# Nanobody substitutions against an Acetobacteraceae protein

The target was a twin-arginine translocation signal domain-containing protein from Acetobacteraceae.

Target sequence: MKSLSRRGFLRTTALGLTAAGLAACTKTTANGVTTYTLNVAEVTADGNAALNIVKTILAFTGVPSTVVAVADTGITGIQAALSAWNTFSQGKASITFDKNSVPAEFTSVITAIQNTATTVGNVVQSEAGTLSTGLIAKIQAVSADVASVAAVLNSAIGTVADSVALNSRGETPVQWRCERVNVLLARHGLRPIAAR

Starting nanobody (VHH), numbered sequentially: EVQLVESGGGLVQAGGSLRLSCAASGFTVGWAPVGWYRQAPGKQRVVVASIDQFGSIDYSNSVKGRFTISRDNAKNTVYLQMNSLKPEDTAVYYCAKLGYDVDTEDLDIVDYWGQGTQVTVSS

A model of the two together, with the target as the first chain:
């Protein structure tokens, strides 16, 4: 089995090792009755991925104290949102809701990540006259990748009716979402945290 | 603004111990690499120990087994526990925030220095 876990027969039984990795990233959508099921560990892992990507800014030299401050504030805000999410979701492997009852704790994680990306991007641009083009571009890339994590999380409550469609690589939207976050982490030299 | 303030230096006899503290402000010590450097009289400043944002620790060969770097994120402080001190450990010890230079692609570049604290080990 070269293509891991995506073959139909193996969807129900594929197992062990591949399924364990995919279980950390799974989300499901009920057909006919519009409910959403969030994997609690995935939300936590994606929030931590965003944190770790923002932290890379603090590891660059020459970053102005204004950018350091907003990055540090953003990390603190994401941590607070994740703490609230962890309290809300304590003891559960998954949370199910309909479109009218999206947990505020989930939305707050997305908002904290988005706000961090926007603020960092805006502040680094305001410093553009004093920074090298390379440093500006790298911080803007970090900001864009942080925003992409928020978009990945937000897509978990998006187009649910088509959630089983495979992409050109044979991946479900859930598998693609998990791999997307791990690609973002890898761009910054970070280990995947959604798989384990 | 980023600041690093060292404390805990002093005079100690060979074989003794000291614990240095580096109190940071303007950034969170758990989010960036931090290191201890030392400068003996008439010599260049050299790395002693470092801890990165992921908890990975490196020591110079001259201090392995004797010195321990650690951090306390709640106090925003990095420590250097120095045991089995030798006269050759006599130096000014500096805390530093380290970083990656995006343009040169160099790792472990010092971004900010502390003011230093004197450690003197008598024979």

All structures and binding effects described here were computed, not measured.

## 1. W31V and Y100N

With W31V and Y100N, the nanobody's predicted grip loosened sharply. In the starting template, CDR1 residue W31 lay against target K55, L58, D72, I75 and Q79. CDR3 residue Y100 rested on target F60 and paired its backbone with target A59 and T61. The variant had no reliable placement, possibly because smaller side chains could not replace the aromatic packing.

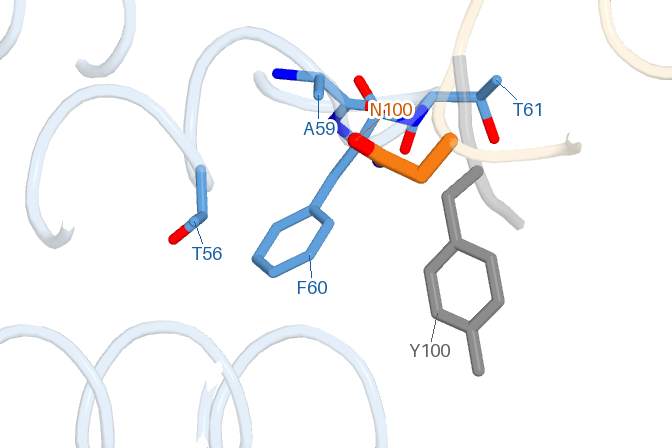
Y100N on the template's pose near target A59, F60 and T61, with the old side chain gray, the new one orange and target residues blue. Only one of the repeated predictions is pictured each time, with dashes for its possible hydrogen bonds; only those that persist from model to model count as bonds in the text.

## 2. W31Y and Y112R

W31Y with Y112R was classed as affinity-enhancing in the prediction. Binder Y31 retained packing against target K55, L58 and I75 and hydrogen-bonded to Q79. In CDR3, Y112 had only grazed target V63, whereas R112 hydrogen-bonded to its backbone. Framework residue V2 also gained contact with target S65 and V68. Either new hydrogen bond may have helped, and both substitutions entered the template.

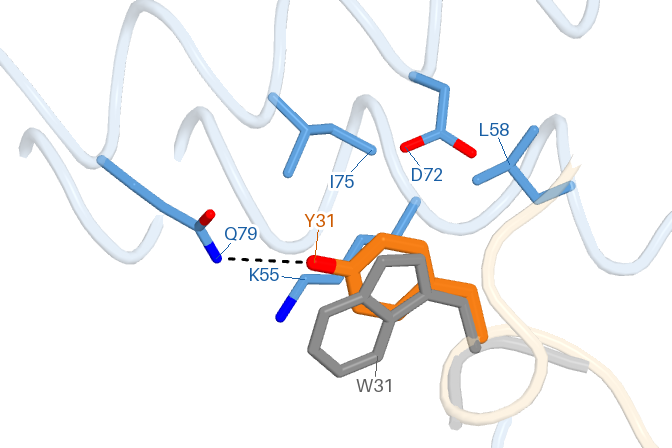
W31Y on the new pose, with target K55, L58, D72, I75 and Q79.

## 3. G99Y and D103G

Computed affinity following G99Y and D103G, both in CDR3, turned out far lower. Binder G99 had skimmed target A59, F60 and T61, while binder D103 hydrogen-bonded to target S132. No dependable complex emerged. Tyrosine may have crowded the target loop, and glycine offered no side chain for hydrogen bonding.

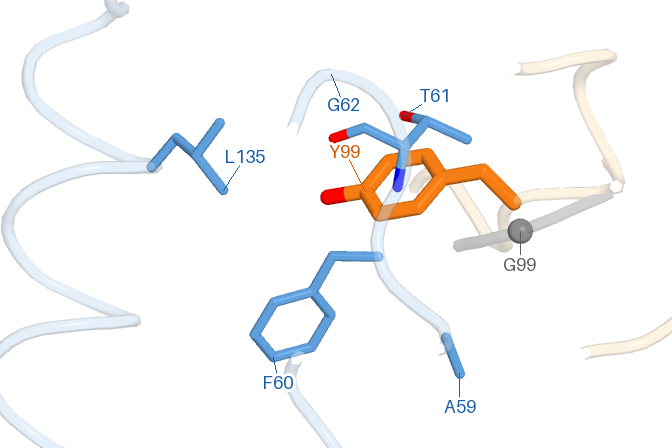
G99Y on the template's pose, beside target A59, F60 and T61.

## 4. K97F and Y100E

For predicted binding, K97F with Y100E was very harmful. CDR3 residue K97 had hydrogen-bonded to the backbone of target L58 and F60, which a phenylalanine side chain cannot do. Glutamate put a charge where the binder's Y100 ring had met target F60. Either change could explain why the variant's placement was uncertain.

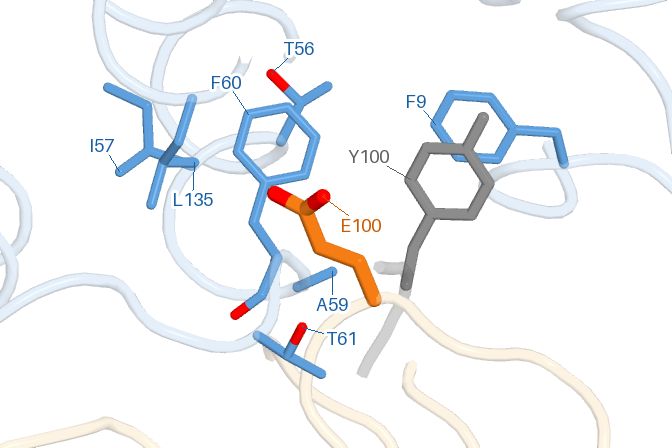
Y100E on the template's pose, near target A59, F60, T61 and L135.

## 5. F54M and I109S

Given F54M and I109S, the nanobody was expected to bind much worse. CDR2 residue F54 had leaned on target L10, and CDR3 residue I109 on target T61. No convincing arrangement was found, perhaps because flexible methionine and small, polar serine supplied poorer packing surfaces.

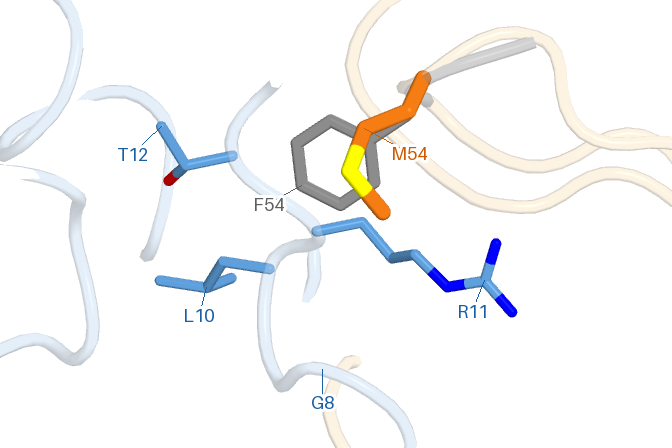
F54M on the template's pose, near target L10, R11 and T12.

## 6. K97Y and V102D

The modelled grip of the K97Y and V102D variant weakened greatly. CDR3 residue V102 had nestled against target F60, L135 and K138, a largely nonpolar patch where burying aspartate would probably be costly. Tyrosine also replaced the binder lysine that bonded to the backbone of target L58 and F60. The new contacts could not be established.

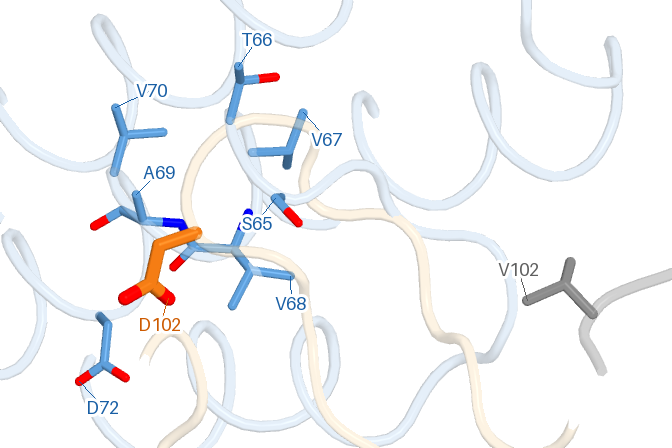
V102D on the template's pose, with target S65, V68 and D72 among the residues drawn.

## 7. T28K and K97I

The prediction marked T28K with K97I as strongly affinity-reducing. CDR1 residue T28 had hydrogen-bonded to target D72 through both backbone and side chain. Lysine could in principle pair with that aspartate, but no trustworthy complex resulted. Losing threonine's short hydroxyl contact may have mattered, as may losing the bonds from binder K97 to the target backbone.

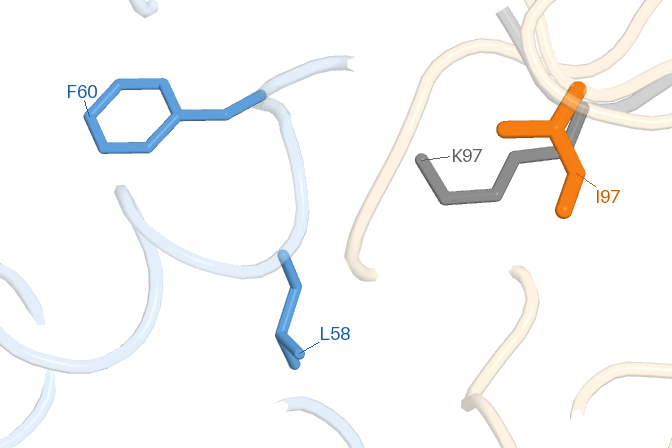
K97I on the template's pose, beside target L58 and F60.

## 8. F54Y and I109R

Predicted affinity after F54Y and I109R came out much lower, and the binding geometry was unresolved. Both substitutions added polarity where the template had used nonpolar side chains, F54 against target L10 and I109 against target T61. The extra hydroxyl or the long, charged arginine may have fitted poorly.

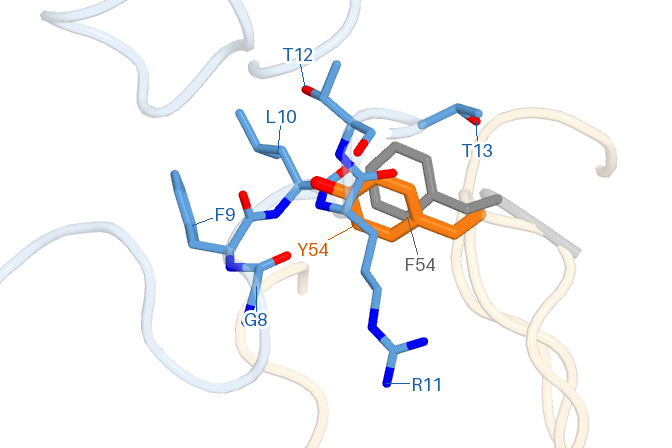
F54Y on the template's pose, near target F9, L10 and R11.

## 9. A32W and Y100Q

For modelled binding, A32W with Y100Q was highly damaging. CDR1 residue A32 had lightly brushed target L58 and A59, possibly leaving too little room for tryptophan. Glutamine at binder position 100 removed the ring that lay on target F60. The variant could not be positioned with confidence.

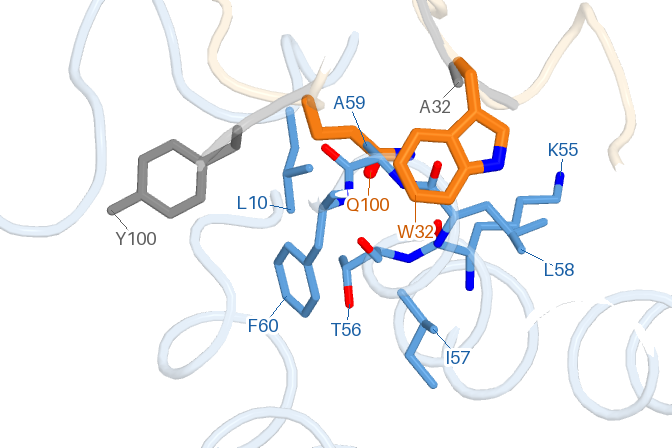
Y100Q and A32W on the template's pose, near target L58, A59 and F60.

## 10. G26Y and I109Q

With G26Y and I109Q, the nanobody was predicted to bind far less well. CDR1 residue G26 had made only glancing contact with target V68, and binder I109 had rested against target T61. No clear binding mode remained. Replacing glycine may have strained CDR1, or glutamine may have packed less snugly than isoleucine.

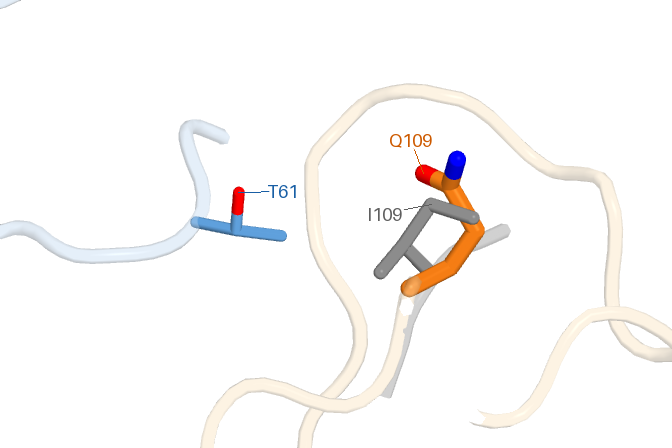
I109Q on the template's pose, beside target T61.

## 11. G99S and D111R

The computed grip of the G99S and D111R variant slackened severely, leaving no credible placement. CDR3 residue D111 had touched target T61 and hydrogen-bonded to the backbone of G62. Arginine reversed the charge and probably could not accept that bond. Serine also added bulk where binder G99 passed close to target A59, F60 and T61.

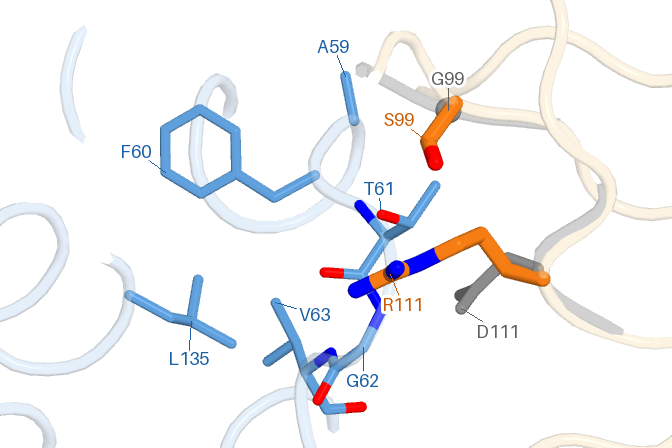
D111R and G99S on the template's pose, along target A59 through V63.

## 12. L98I and L107E

The CDR3 pair L98I and L107E was rated affinity-enhancing by computation. Binder L98 had lacked a persistent target contact, while I98 just reached target A59. Binder L107 had lain against target R6 and R7, but E107 held no stable contact, so there was no evidence of a salt bridge.

Elsewhere, binder Y31 gained a hydrogen bond to target T76 and packing against Q79, and binder A32 settled onto target L58. Binder K97 lost its bond to the backbone of target F60. The benefit may therefore have been indirect, through better seating of CDR1. Both substitutions joined the template.

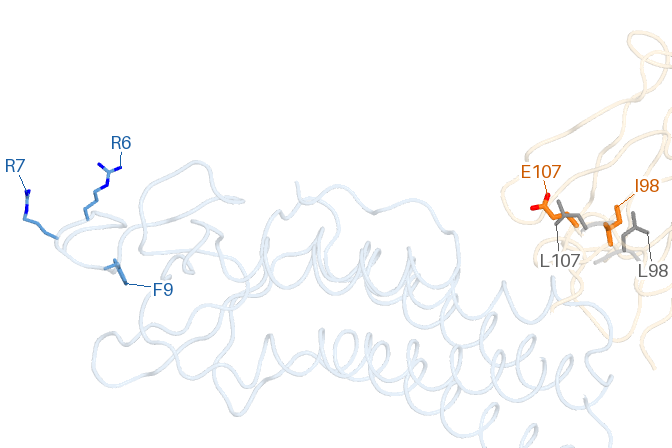
L107E and L98I, with target R6, R7 and F9.

## 13. Y31L and D101T

Modelled affinity following Y31L and D101T proved far lower. Binder Y31 had fitted against target K55, L58, D72, I75 and Q79, with hydrogen bonds to T76 and Q79 that a leucine side chain could not make. CDR3 residue D101 had only grazed target T61, though it might have shaped its own loop. The variant gave no reliable complex.

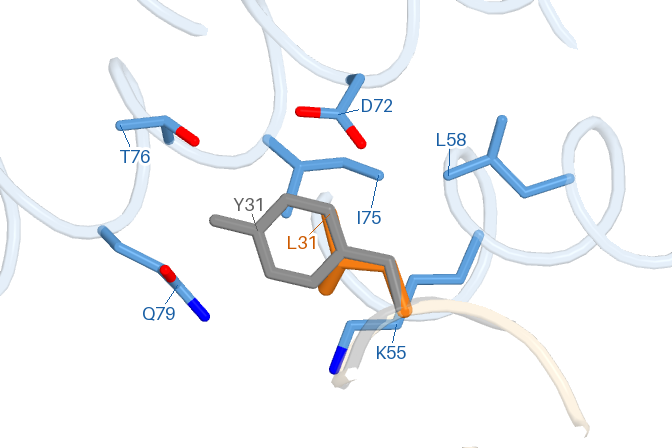
Y31L on the template's pose, among target K55, L58, I75, T76 and Q79.

## 14. Y31W and Y100R

For expected binding, Y31W with Y100R was very detrimental, and the nanobody's position became uncertain. Tryptophan replaced the binder tyrosine bonded to target T76 and Q79, while arginine replaced the ring against target F60. The starting design had accommodated W31, which cast suspicion on Y100R without isolating it.

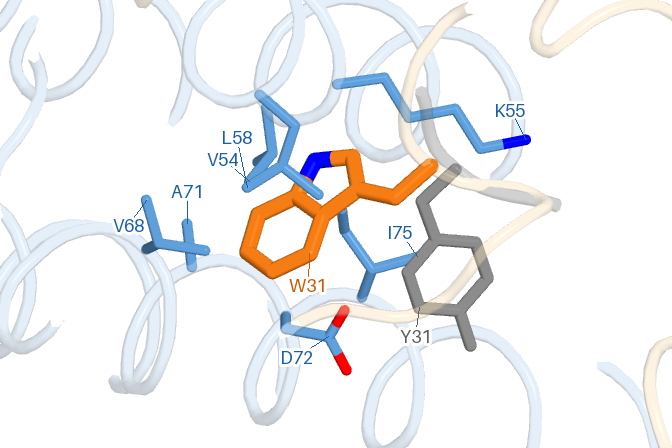
Y31W on the template's pose, among target K55, L58, D72 and I75.

## 15. G99A and Y100F

Once given G99A and Y100F, the nanobody was predicted to bind much more weakly. The substitutions only added a methyl group and removed a hydroxyl where CDR3 ran along target A59, F60 and T61, yet no dependable placement survived. Backbone pairing there may have required glycine's size or flexibility, although a role for the hydroxyl could not be excluded.

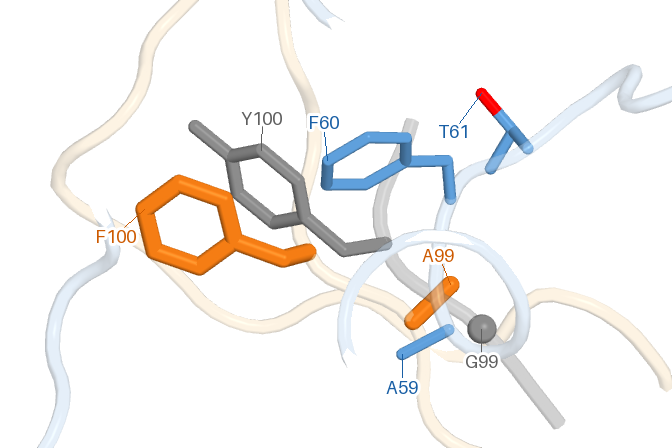
Y100F and G99A, beside target A59, F60 and T61.

## 16. V102P and E107L

The predicted grip of the V102P and E107L variant loosened greatly. Binder P102 kept valine's contacts with target F60, L135 and K138, and binder position 107 had no lasting target contact before or after. The contacts did not explain the loss.

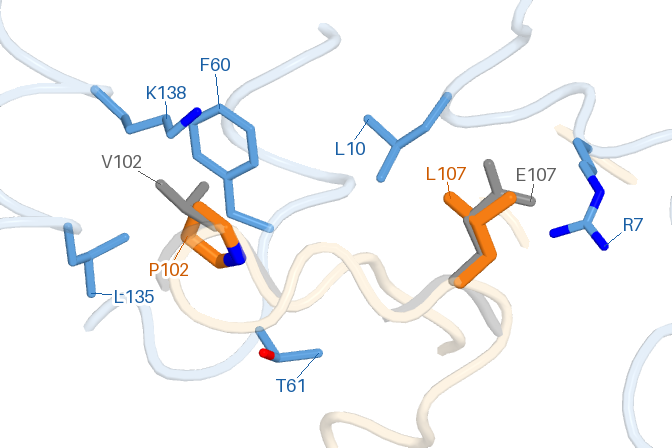
V102P and E107L on the new pose, with target R7, F60, L135 and K138.

## 17. F27Y and G30D

The CDR1 pair F27Y and G30D was computed to be strongly affinity-reducing. Binder Y27 brushed target V68 and D72 as phenylalanine had, while binder D30 lost glycine's faint contact with target K55. Binder A32, P33 and Q53 also lost their packing against target L58, A59 and K55, respectively, suggesting that CDR1 and its surroundings had shifted.

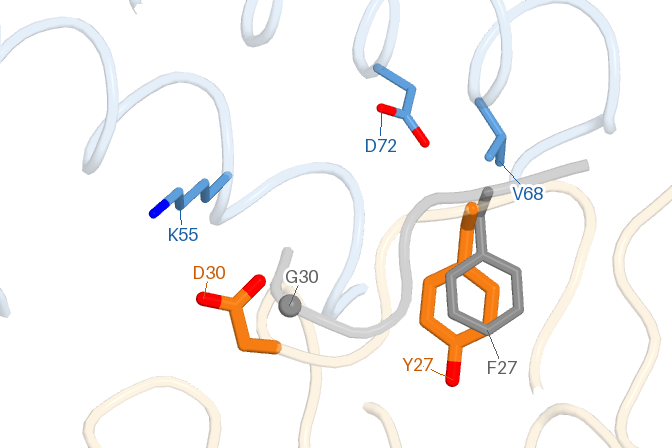
F27Y and G30D, with target K55, V68 and D72.

## 18. G99Y and D111Y

Predicted affinity after G99Y and D111Y ended up far lower, with no well-defined complex. Tyrosine may have been too large where binder G99 skimmed target A59 and T61. The other tyrosine replaced binder D111, which had lain against target T61 and bonded to the backbone of G62.

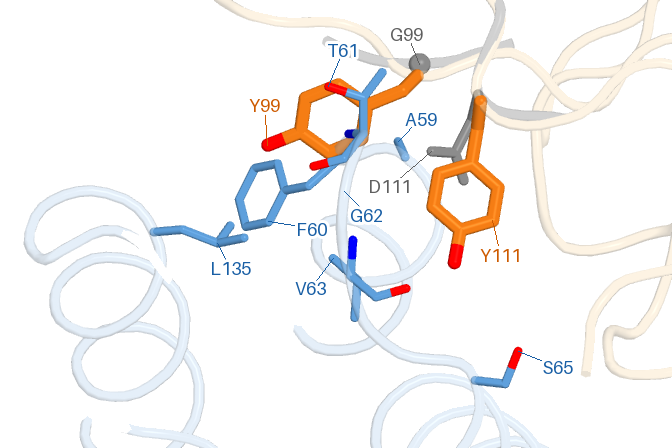
G99Y and D111Y on the template's pose, along target A59 through V63.

## The final design and what the target wanted

The best design was variant 12, carrying W31Y, L98I, L107E and Y112R. It was predicted to bind far better than the start, with moderate confidence in its modelled interface.

Final sequence: EVQLVESGGGLVQAGGSLRLSCAASGFTVGYAPVGWYRQAPGKQRVVVASIDQFGSIDYSNSVKGRFTISRDNAKNTVYLQMNSLKPEDTAVYYCAKIGYDVDTEDEDIVDRWGQGTQVTVSS

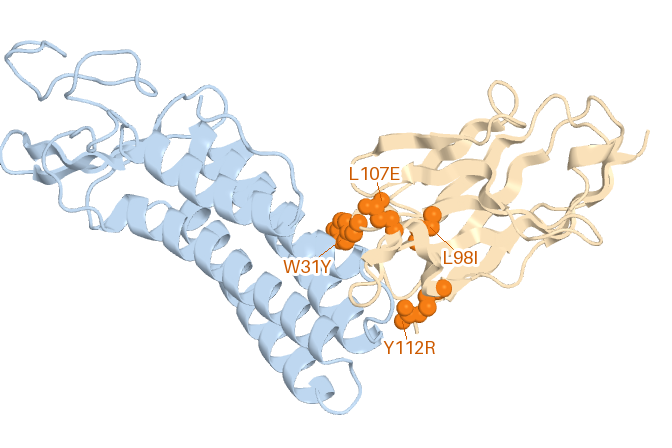
The final complex, with the target pale blue, the binder pale orange and side chains that differ from the start as orange spheres.

Because substitutions always came in pairs, preferences at single positions remained inferences. Against the target's helices, the predictions favored an aromatic residue able to hydrogen-bond at binder position 31, where tyrosine reached target T76 and Q79. They also favored keeping binder T28 for its hydroxyl near target D72, and small binder A32 against target L58.

Along target L58 through S65, the predictions favored a CDR3 that bonded to exposed backbone, using K97, D111, R112 and the main chain of Y100. Packing came from the binder's aromatic Y100 and nonpolar V102 around target F60, and from nonpolar I109 on target T61. Binder I98 and E107 were favored together despite little direct contact.

The changes to avoid, on these predictions, were adding a side chain at binder G99, replacing binder K97, Y100 or D111, and making binder V102 or I109 polar. Every variant containing one of them fared far worse in the models.